Refining a nanobody against Sphingobacterium immunity protein 50

The starting design is a 121-residue nanobody that sits across a strand, a helix and neighbouring loops of its target, immunity protein 50 of a polymorphic toxin system from Sphingobacterium.

Target sequence: MVYLGKDDELLDILVNQAYLSNAVIYRINVCLIDDVLCVEVNFKIQGSKVKEMKIVFQVVKEYGFNYNSMSFFYNIEMFKLLKCDGFYYISFDPYEDDFERSTMDNDIILFEHFEAYST

Starting nanobody: EVQLVESGGGVVQPGGSLRLSCAASGFTVSSYSMSWVRQAPGKGPEWVSSIWSTNGVILYADSVKGRFTISRDNSKNTLYLQMNSLRPEDTALYYCARDKYPLWENDFDYSSQGTLVTVSS

In silico complex, binder last:
């Protein structure tokens, strides 16, 4: 398992290249690690040097995932990843491709730190 | 103005070793993510290894892990690929490339012409 980056460094890697826009989520784990709420998400990414990636979202302030059998939750067509006043925000199903959080965004995590690994 | 010039190819027997070099001019190697790519006759390009500019992350294709080692010498502005335990299936034209995006395979803005590595059975 190879460490790929964290926080602002990872944000730059993911956003500037729209890296997650062709990813498939195959695992989501909500857990406590040393009494800190974390969300771990595993991705498969075609055409990537890193075929499988895990991102650990740490000091999670908010998360919300919605699924029904009439939708394709596990495929990411577009994502939104923002930095806001000492924390980060991600949506795997954003309402619009813009630079602001929307109450219409789905599959969201609000967190203070994140790091990625090749798996 | 940007140039990548590789050297070090040749013919080796299975189990042998070679070291490839890629001298860069027109840019600083340490400021970019750099890759080695190979292309066997009649096949498409296959990404081999990368080293990232910022945090020095090193990645290998599964087919070469444990046998190949990427490195760079910033004082010489040169990228290297140490290839050990070579196999016939490693036979290919090897070239270095400057990555346009560090995480995508075979997405580069400049590449060298290539040096042939032949592993004879």
């Amino acid at each position: 398992m190879v460490y790929l980056g964290k926080d602002d460094e990872l944000l730059d890697i993911l956003v500037n290249q729209a890296y997650l826009s062709n990813a498939v989520i195959y695992r989501i784990n909500v857990c406590l690690i040393d009494d800190v709420l974390c969300v771990e998400v595993n991705f498969k990414i075609q055409g990537s040097k890193v075929k499988e990636m895990k991102i650990v979202f740490q000091v999670v302030k908010e998360y919300g995932f919605n699924y029904n059998s009439m939708s394709f939750f596990y495929n990411i067509e577009m994502f939104k990843l923002l930095k806001c006043d000492g924390f980060y925000y991600i949506s795997f199903d954003p309402y619009e491709d813009d630079f602001e959080r929307s109450t219409m965004d789905n599959d969201i995590i609000l967190f203070e730190h994140f790091e990625a690994y090749s798996t | 103005e940007v140039q990548l010039v590789e050297s070090g190819g040749g013919v080796v027997q299975p189990g042998g070793s070679l070291r490839l070099s890629c001298a860069a001019s027109g840019f600083t190697v340490s400021s970019y993510s750099m890759s080695w790519v190979r292309q066997a006759p009649g096949k498409g390009p296959e990404w081999v290894s990368s080293i990232w500019s910022t945090n020095g992350v090193i990645l290998y294709a599964d087919s070469v892990k444990g046998r190949f080692t990427i490195s760079r010498d910033n004082s010489k502005n040169t990228l290297y690929l140490q290839m050990n335990s070579l196999r016939p299936e490693d036979t290919a034209l090897y070239y270095c490339a400057r990555d346009k995006y560090p995480l995508w395979e075979n997405d580069f803005d400049y590449s060298s012409q290539g040096t042939l590595v032949t592993v004879s059975s």

Numbering is sequential along each chain and follows no antibody scheme. Binder Ser35, Trp47, Ser50 and Asp99 gather around target Lys49. The binder's CDR3 loop, from Tyr101 to Glu105, lies against target Ile13, Gln17, Tyr19, Ile45 and Gly47 to Lys49, while its CDR2 region meets target Leu4, Glu9 and Val50.

All structures and binding effects here are computed, and would need experiments to confirm them. Each variant makes substitutions in the incumbent, the best binder so far.

1. Binder Val57 rests on target Leu4, and Tyr101 on target Gln17. Where does Val57Thr + Tyr101Asn stand relative to the incumbent? Behind it in predicted binding. Thr57 trades its packing for a hydrogen bond to the target Tyr3 backbone, and Asn101 adds one to Gln17. These bonds may not repay the loss of nonpolar surface.

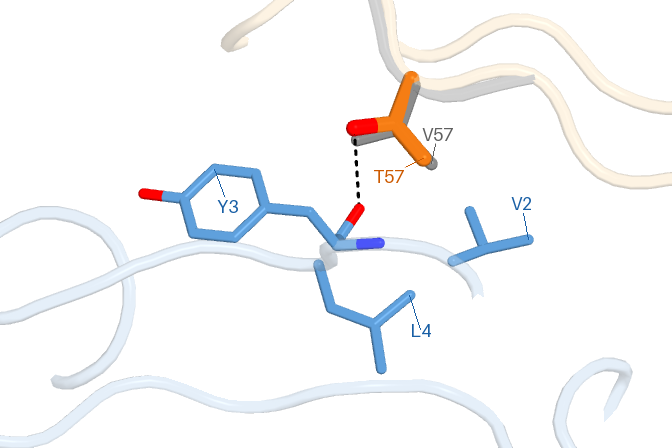
Val57Thr beside target Val2, Tyr3 and Leu4, with the old side chain gray, the new one orange and the target's residues blue. Here and below, any dashes link polar atoms that lie close in one sampled model; some don't hold up in repeat predictions, and the text doesn't count them.

2. Binder Asp99 forms a salt bridge with target Lys49, while Tyr101 leans on target Gln17. Should we expect Asp99Thr + Tyr101Ile to boost binding? No, expect a steep decline. The variant cannot be placed reliably on the target, plausibly because the lysine loses its counter-charge.

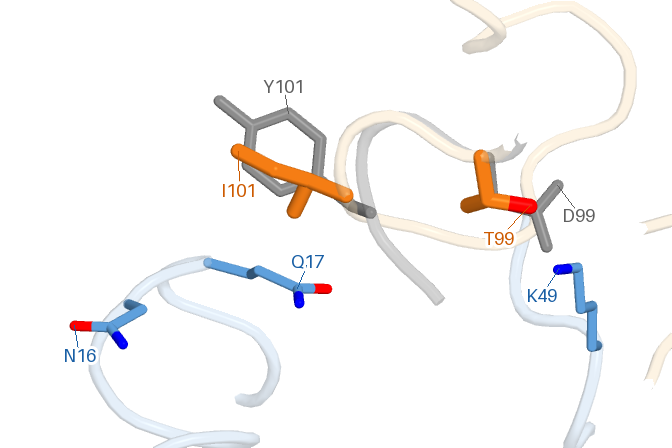
Asp99Thr + Tyr101Ile laid onto the incumbent's pose, with target Asn16, Gln17 and Lys49.

3. Binder Thr54 grazes target Glu9, and Leu59 sits against target Val50. How would you characterise Thr54Lys + Leu59Met? Unfavourable: predicted binding suffers. Lys54 makes no salt bridge with Glu9, and Met59 shifts to target Lys49. CDR3 gains some packing, but binder Asn55 and Val57 let go of target Leu4, which may explain the decline.

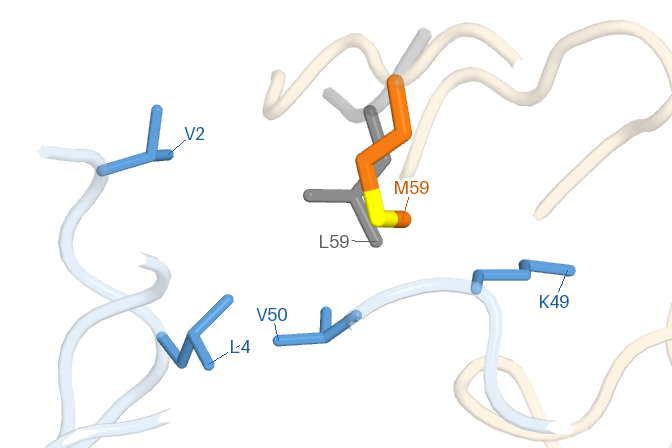
Leu59Met among target Val2, Leu4, Lys49 and Val50.

4. Binder Asp99 pairs with target Lys49, while Pro102 touches target Gln17 and hydrogen-bonds to the lysine through its backbone. Does Asp99Phe + Pro102Leu improve or worsen binding? It worsens it greatly in the prediction, leaving no trustworthy arrangement. Removing the charge and loosening a proline-stiffened loop could both contribute.

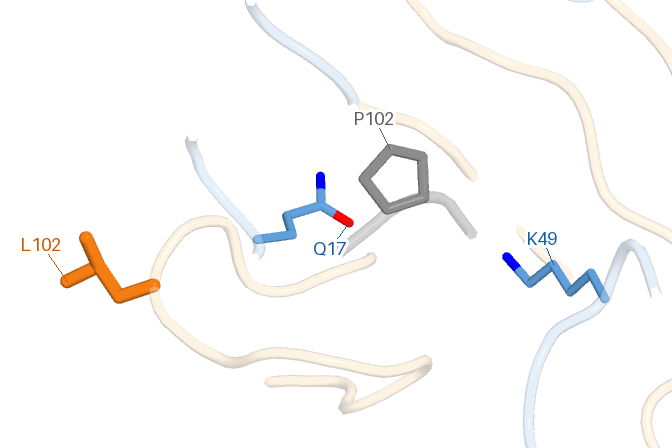
Pro102Leu overlaid on the incumbent's pose, with target Gln17 and Lys49.

5. Binder Tyr101 contacts target Gln17, whereas Phe108 has no lasting contact with the target. Where does Tyr101Asn + Phe108Leu rank? Below the incumbent, as modelled. Asn101 makes a backbone hydrogen bond to target Lys49, Leu108 stays off the interface, and binder Ser50 loses its packing against the lysine. The missing ring at 101 is one possible cause.

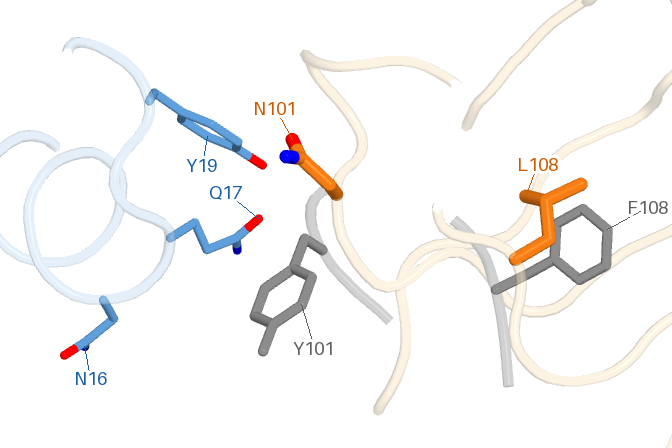
Tyr101Asn + Phe108Leu, shown with target Asn16, Gln17 and Tyr19.

6. Binder Val57 meets target Leu4, and Trp104 spreads over target Tyr19, Ile45, Gly47 and Ser48. Is a boost likely from Val57Asp + Trp104Asn? No, a large drop is predicted, with no dependable placement. Asparagine probably cannot cover the surface that tryptophan does, and aspartate is a poor partner for leucine.

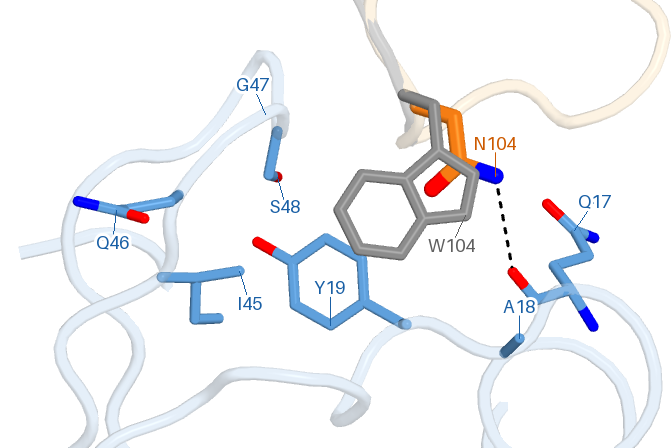
Trp104Asn with target Gln17 to Tyr19 and Ile45 to Ser48.

7. Binder Ser50 touches and hydrogen-bonds to target Lys49, while Thr54 brushes target Glu9. What is the effect of Ser50Glu + Thr54Arg? Strongly unfavourable for computed binding. Yet Glu50 forms a salt bridge with Lys49, and Arg54 with target Asp12, so the contacts do not explain the result. Stripping water from the new charges may cost more than pairing them returns.

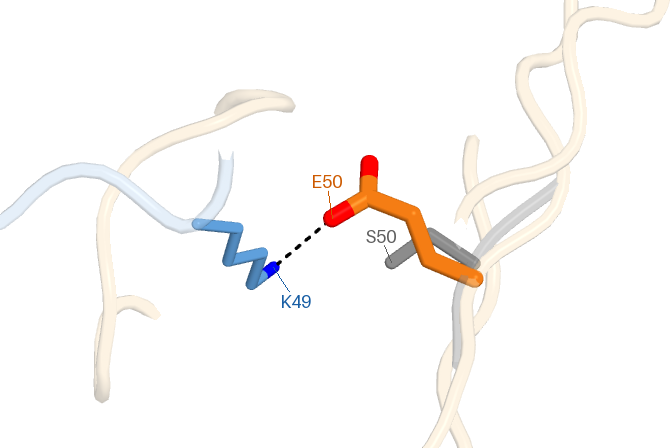
Ser50Glu beside target Lys49.

8. Binder Tyr101 rests on target Gln17, and Glu105 lies along target Gly47 to Lys49, bonding backbone to backbone with Gly47. Does Tyr101Ser + Glu105Tyr help or hurt? It hurts predicted binding. Both new residues exchange those contacts for backbone hydrogen bonds to Lys49, while binder Ser35 and Ser50 lose their hold on it. This rearrangement seems to outweigh gains at target Val2 and Val50.

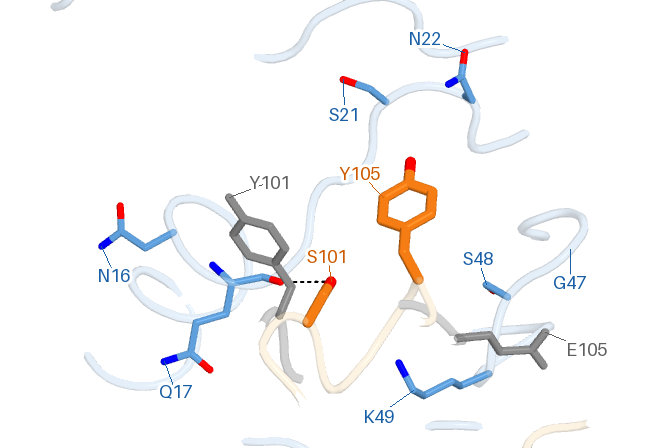
Tyr101Ser + Glu105Tyr with target Asn16, Gln17, Ser21, Asn22 and Gly47 to Lys49.

9. Binder Ser35 and Ser50 both hydrogen-bond to target Lys49. Where does Ser35Gln + Ser50Tyr stand against the incumbent? Far behind in the prediction, and its position on the target is uncertain. Enlarging both side chains at once may crowd the lysine out.

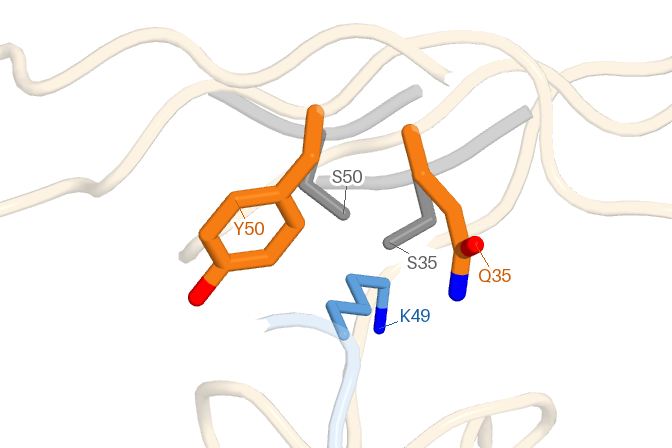
Ser35Gln + Ser50Tyr around target Lys49.

10. Binder Ser50 bonds to target Lys49, and Glu105 follows the target loop from Gly47 to Lys49. Should Ser50Thr + Glu105Ala strengthen binding? No, expect a sharp fall. No convincing complex emerges. Threonine's branch may fit poorly beside the lysine, or alanine may give the loop too little support.

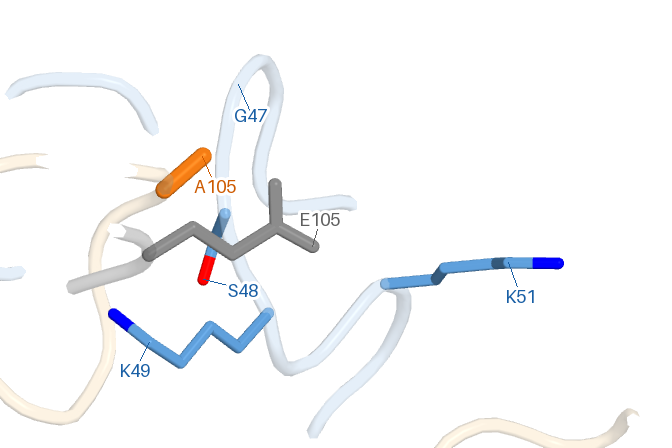
Glu105Ala with target Gly47, Ser48, Lys49 and Lys51.

11. Binder Asn55 hydrogen-bonds to target Glu9 and the target Leu4 backbone, while Tyr101 meets target Gln17. How would you describe Asn55Ile + Tyr101Val? Very unfavourable: modelled binding suffers badly, and the docking is unresolved. Isoleucine's side chain cannot form hydrogen bonds, a likely cost, though losing the tyrosine may matter too.

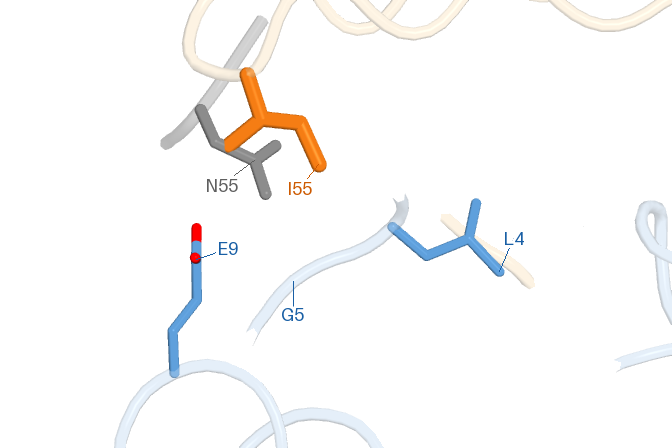
Asn55Ile beside target Leu4, Gly5 and Glu9.

12. Binder Ser50 and the Pro102 backbone both bond to target Lys49, and the proline also touches target Gln17. Does Ser50Asp + Pro102Arg improve or worsen binding? It is predicted to worsen it. Asp50 forms a salt bridge with Lys49, while Arg102 keeps the backbone bond, pairs with target Glu9 and touches target Ile13. These attractive contacts leave the decline unexplained, although buried charge or lost rigidity could be responsible.

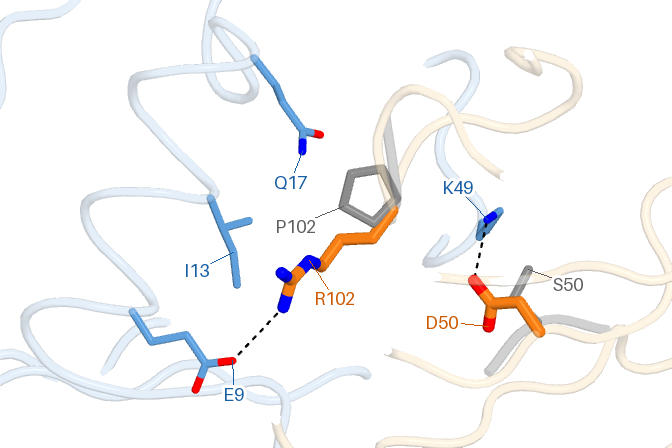
Ser50Asp + Pro102Arg with target Glu9, Ile13, Gln17 and Lys49.

13. Binder Ile58 only skims target Val2, and Tyr101 lies on target Gln17. Where would you place Ile58Thr + Tyr101Asn? Behind the incumbent in computed binding. Thr58 remains marginal, Asn101 hardly reaches target Gln17 or Lys49, and binder Glu105 loses its packing against target Gly47. Asn101 has now trailed with several different partners, suggesting that it is too small for this site.

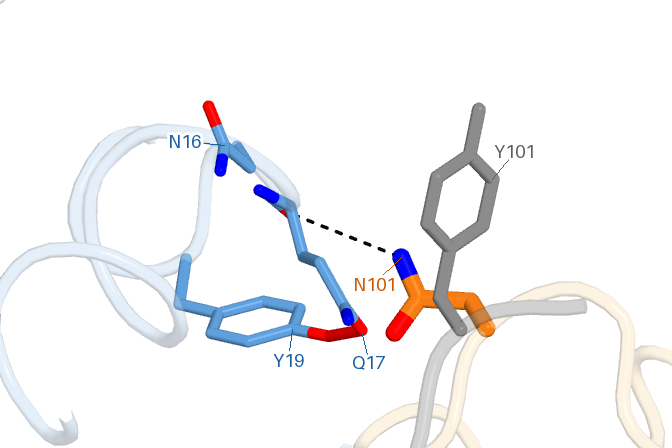
Tyr101Asn near target Asn16, Gln17 and Tyr19.

14. Binder Thr54 just reaches target Glu9, and Lys100 has no consistent partner on the target. Should we expect a boost from Thr54Ile + Lys100Thr? Yes, a gain is predicted, and this variant becomes the incumbent. Ile54 settles against Glu9, while Thr100 still lacks a steady contact. Binder Tyr101 gains packing with target Tyr19 and a hydrogen bond to the target Ile13 backbone, and binder Leu103 reaches target Val50. A closer overall fit seems likely, though either substitution could be the source.

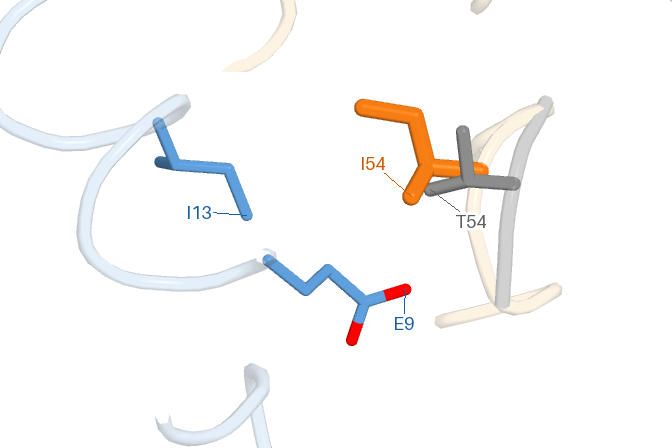
Thr54Ile beside target Glu9 and Ile13.

15. Binder Tyr101 now bonds to the target Ile13 backbone and covers target Gln17 and Tyr19, while Ile58 still grazes target Val2. What effect does Ile58Thr + Tyr101His have? An unfavourable one on predicted binding. His101 keeps the packing but loses the hydrogen bond, Thr58 stays peripheral, and binder Trp52 picks up target Ile13. The lost bond may matter, or Thr58 may unsettle the CDR2 region.

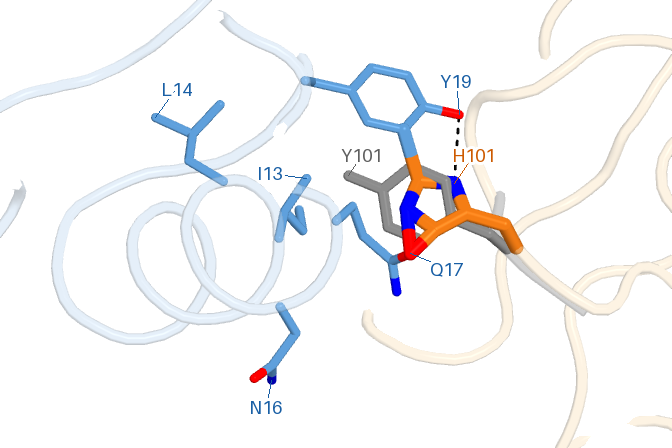
Tyr101His with target Ile13, Leu14, Asn16, Gln17 and Tyr19.

16. Binder Asp99 holds target Lys49, and Tyr101 engages target Ile13, Gln17 and Tyr19. Can you tell whether Asp99Gly + Tyr101Phe improves or worsens binding? It worsens it severely, as computed, with no credible binding geometry. Glycine removes the charge and phenylalanine the hydroxyl, so the salt bridge and the bond to Ile13 are presumably both forfeited.

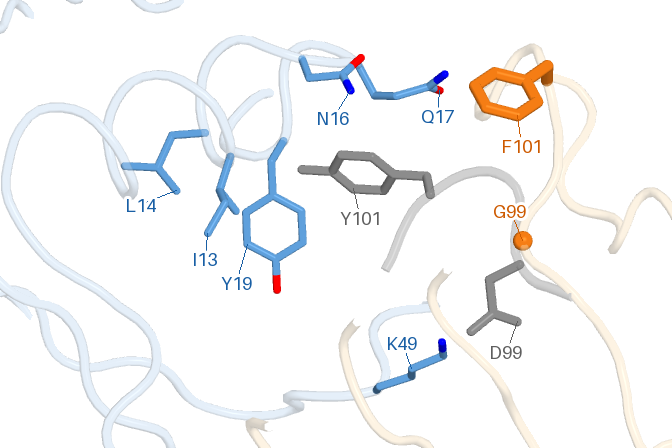
Asp99Gly + Tyr101Phe laid onto the incumbent's pose, with target residues including Ile13, Gln17, Tyr19 and Lys49.

17. Binder Trp52 rests on target Leu4, while Tyr101 bonds to the target Ile13 backbone and lies over target Gln17 and Tyr19. Where does Trp52Phe + Tyr101His stand? Ahead in predicted binding, so both substitutions are carried forward. Phe52 moves to Ile13, and His101 hydrogen-bonds to the backbones of target Ile13 and Asn16 while nestling against them, Gln17 and Tyr19. Binder Val57 and Leu59 gain packing along target Val2 to Leu4, although CDR3 gives up some at target Gly47 and Val50. Since His101 trailed when paired with Thr58, context evidently matters: perhaps the smaller ring at 52 lets it seat more closely.

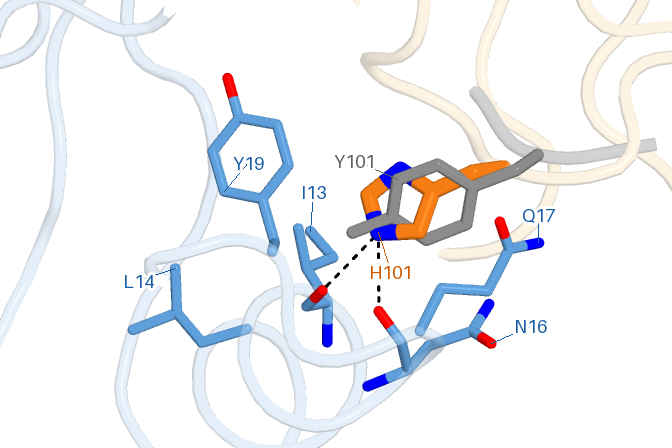
Tyr101His among target Ile13, Leu14, Asn16, Gln17 and Tyr19.

18. Binder Leu59 now touches target Val2, Leu4, Lys49 and Val50, and Asp99 retains its salt bridge to that lysine. Is Leu59Gln + Asp99Gln likely to boost binding? No, expect a heavy loss. The nanobody finds no well-defined seat. Glutamine is probably too polar for the greasy patch at 59, and it supplies no charge at 99.

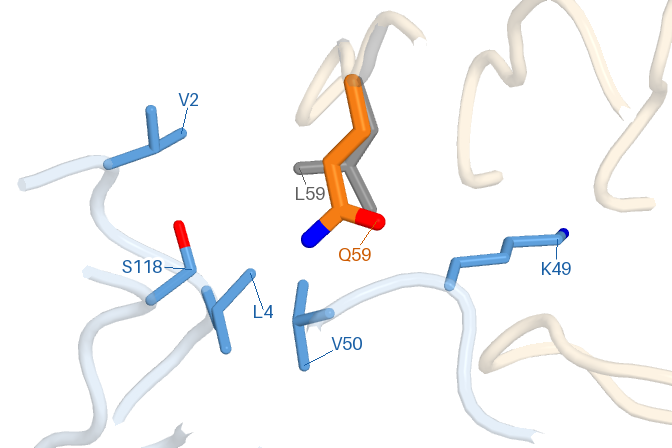
Leu59Gln overlaid on the incumbent's pose, with target Val2, Leu4, Lys49, Val50 and Ser118.

19. Binder Ser50 touches and hydrogen-bonds to target Lys49, while Ser53 makes no stable contact with the target. How would you characterise Ser50Asn + Ser53Gly? Favourable: predicted binding improves, and the variant takes over as incumbent. Asn50 lies against Lys49 without the hydrogen bond, and binder Ser35 loses its bond too. However, binder Ile54 extends over target Asp12 and Ile13, and Leu103 regains target Val50. Glycine's flexibility may let CDR2 approach the helix, though neither substitution is tested alone.

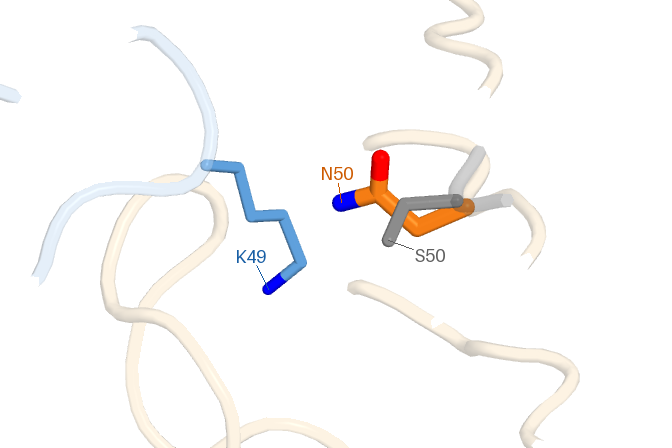
Ser50Asn beside target Lys49.

The best design overall carries Ser50Asn + Trp52Phe + Ser53Gly + Thr54Ile + Lys100Thr + Tyr101His. It is predicted to bind far better than the starting nanobody, and its interface is modelled with confidence.

Final nanobody: EVQLVESGGGVVQPGGSLRLSCAASGFTVSSYSMSWVRQAPGKGPEWVSNIFGINGVILYADSVKGRFTISRDNSKNTLYLQMNSLRPEDTALYYCARDTHPLWENDFDYSSQGTLVTVSS

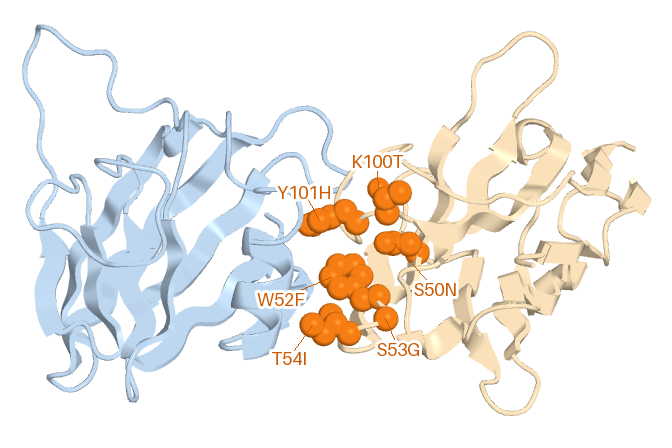
The whole final complex, with the target pale blue, the binder pale orange and the side chains that differ from the start as orange spheres.

What does this target want from a binder? The predictions favour enclosing target Lys49 with an acidic residue, binder Asp99, and neutral neighbours, binder Trp47 and Asn50. Every variant that replaces Asp99 falls far behind, although each also carries another substitution. In CDR3, the predictions favour keeping Pro102 to Glu105, whose backbone bonds to target Gly47 to Lys49 while the large nonpolar Leu103 and Trp104 cover target Ile13, Tyr19, Ile45 and Val50. Binder position 101 seems to suit a ring that can hydrogen-bond, with histidine favoured alongside Phe52. Next to it, Thr100 bonds through its backbone to target Gln17 in the final model.

Around CDR2, the predictions favour nonpolar packing: binder Phe52 and Ile54, with Gly53 between them, against the target helix, and binder Val57 and Leu59 against the target strand from Val2 to Leu4. Binder Asn55 supplies the hydrogen bonds to target Leu4 and Glu9.

Because the substitutions come in pairs, the warnings are tentative. The predictions disfavour variants with an extra acid at binder position 50, bulky residues at both 35 and 50, a positive charge at 54, a ringless side chain at 101, or polar replacements at 57, 59 and 104. On this surface, predicted gains go with broader, closer packing, and an added salt bridge is no assurance of one.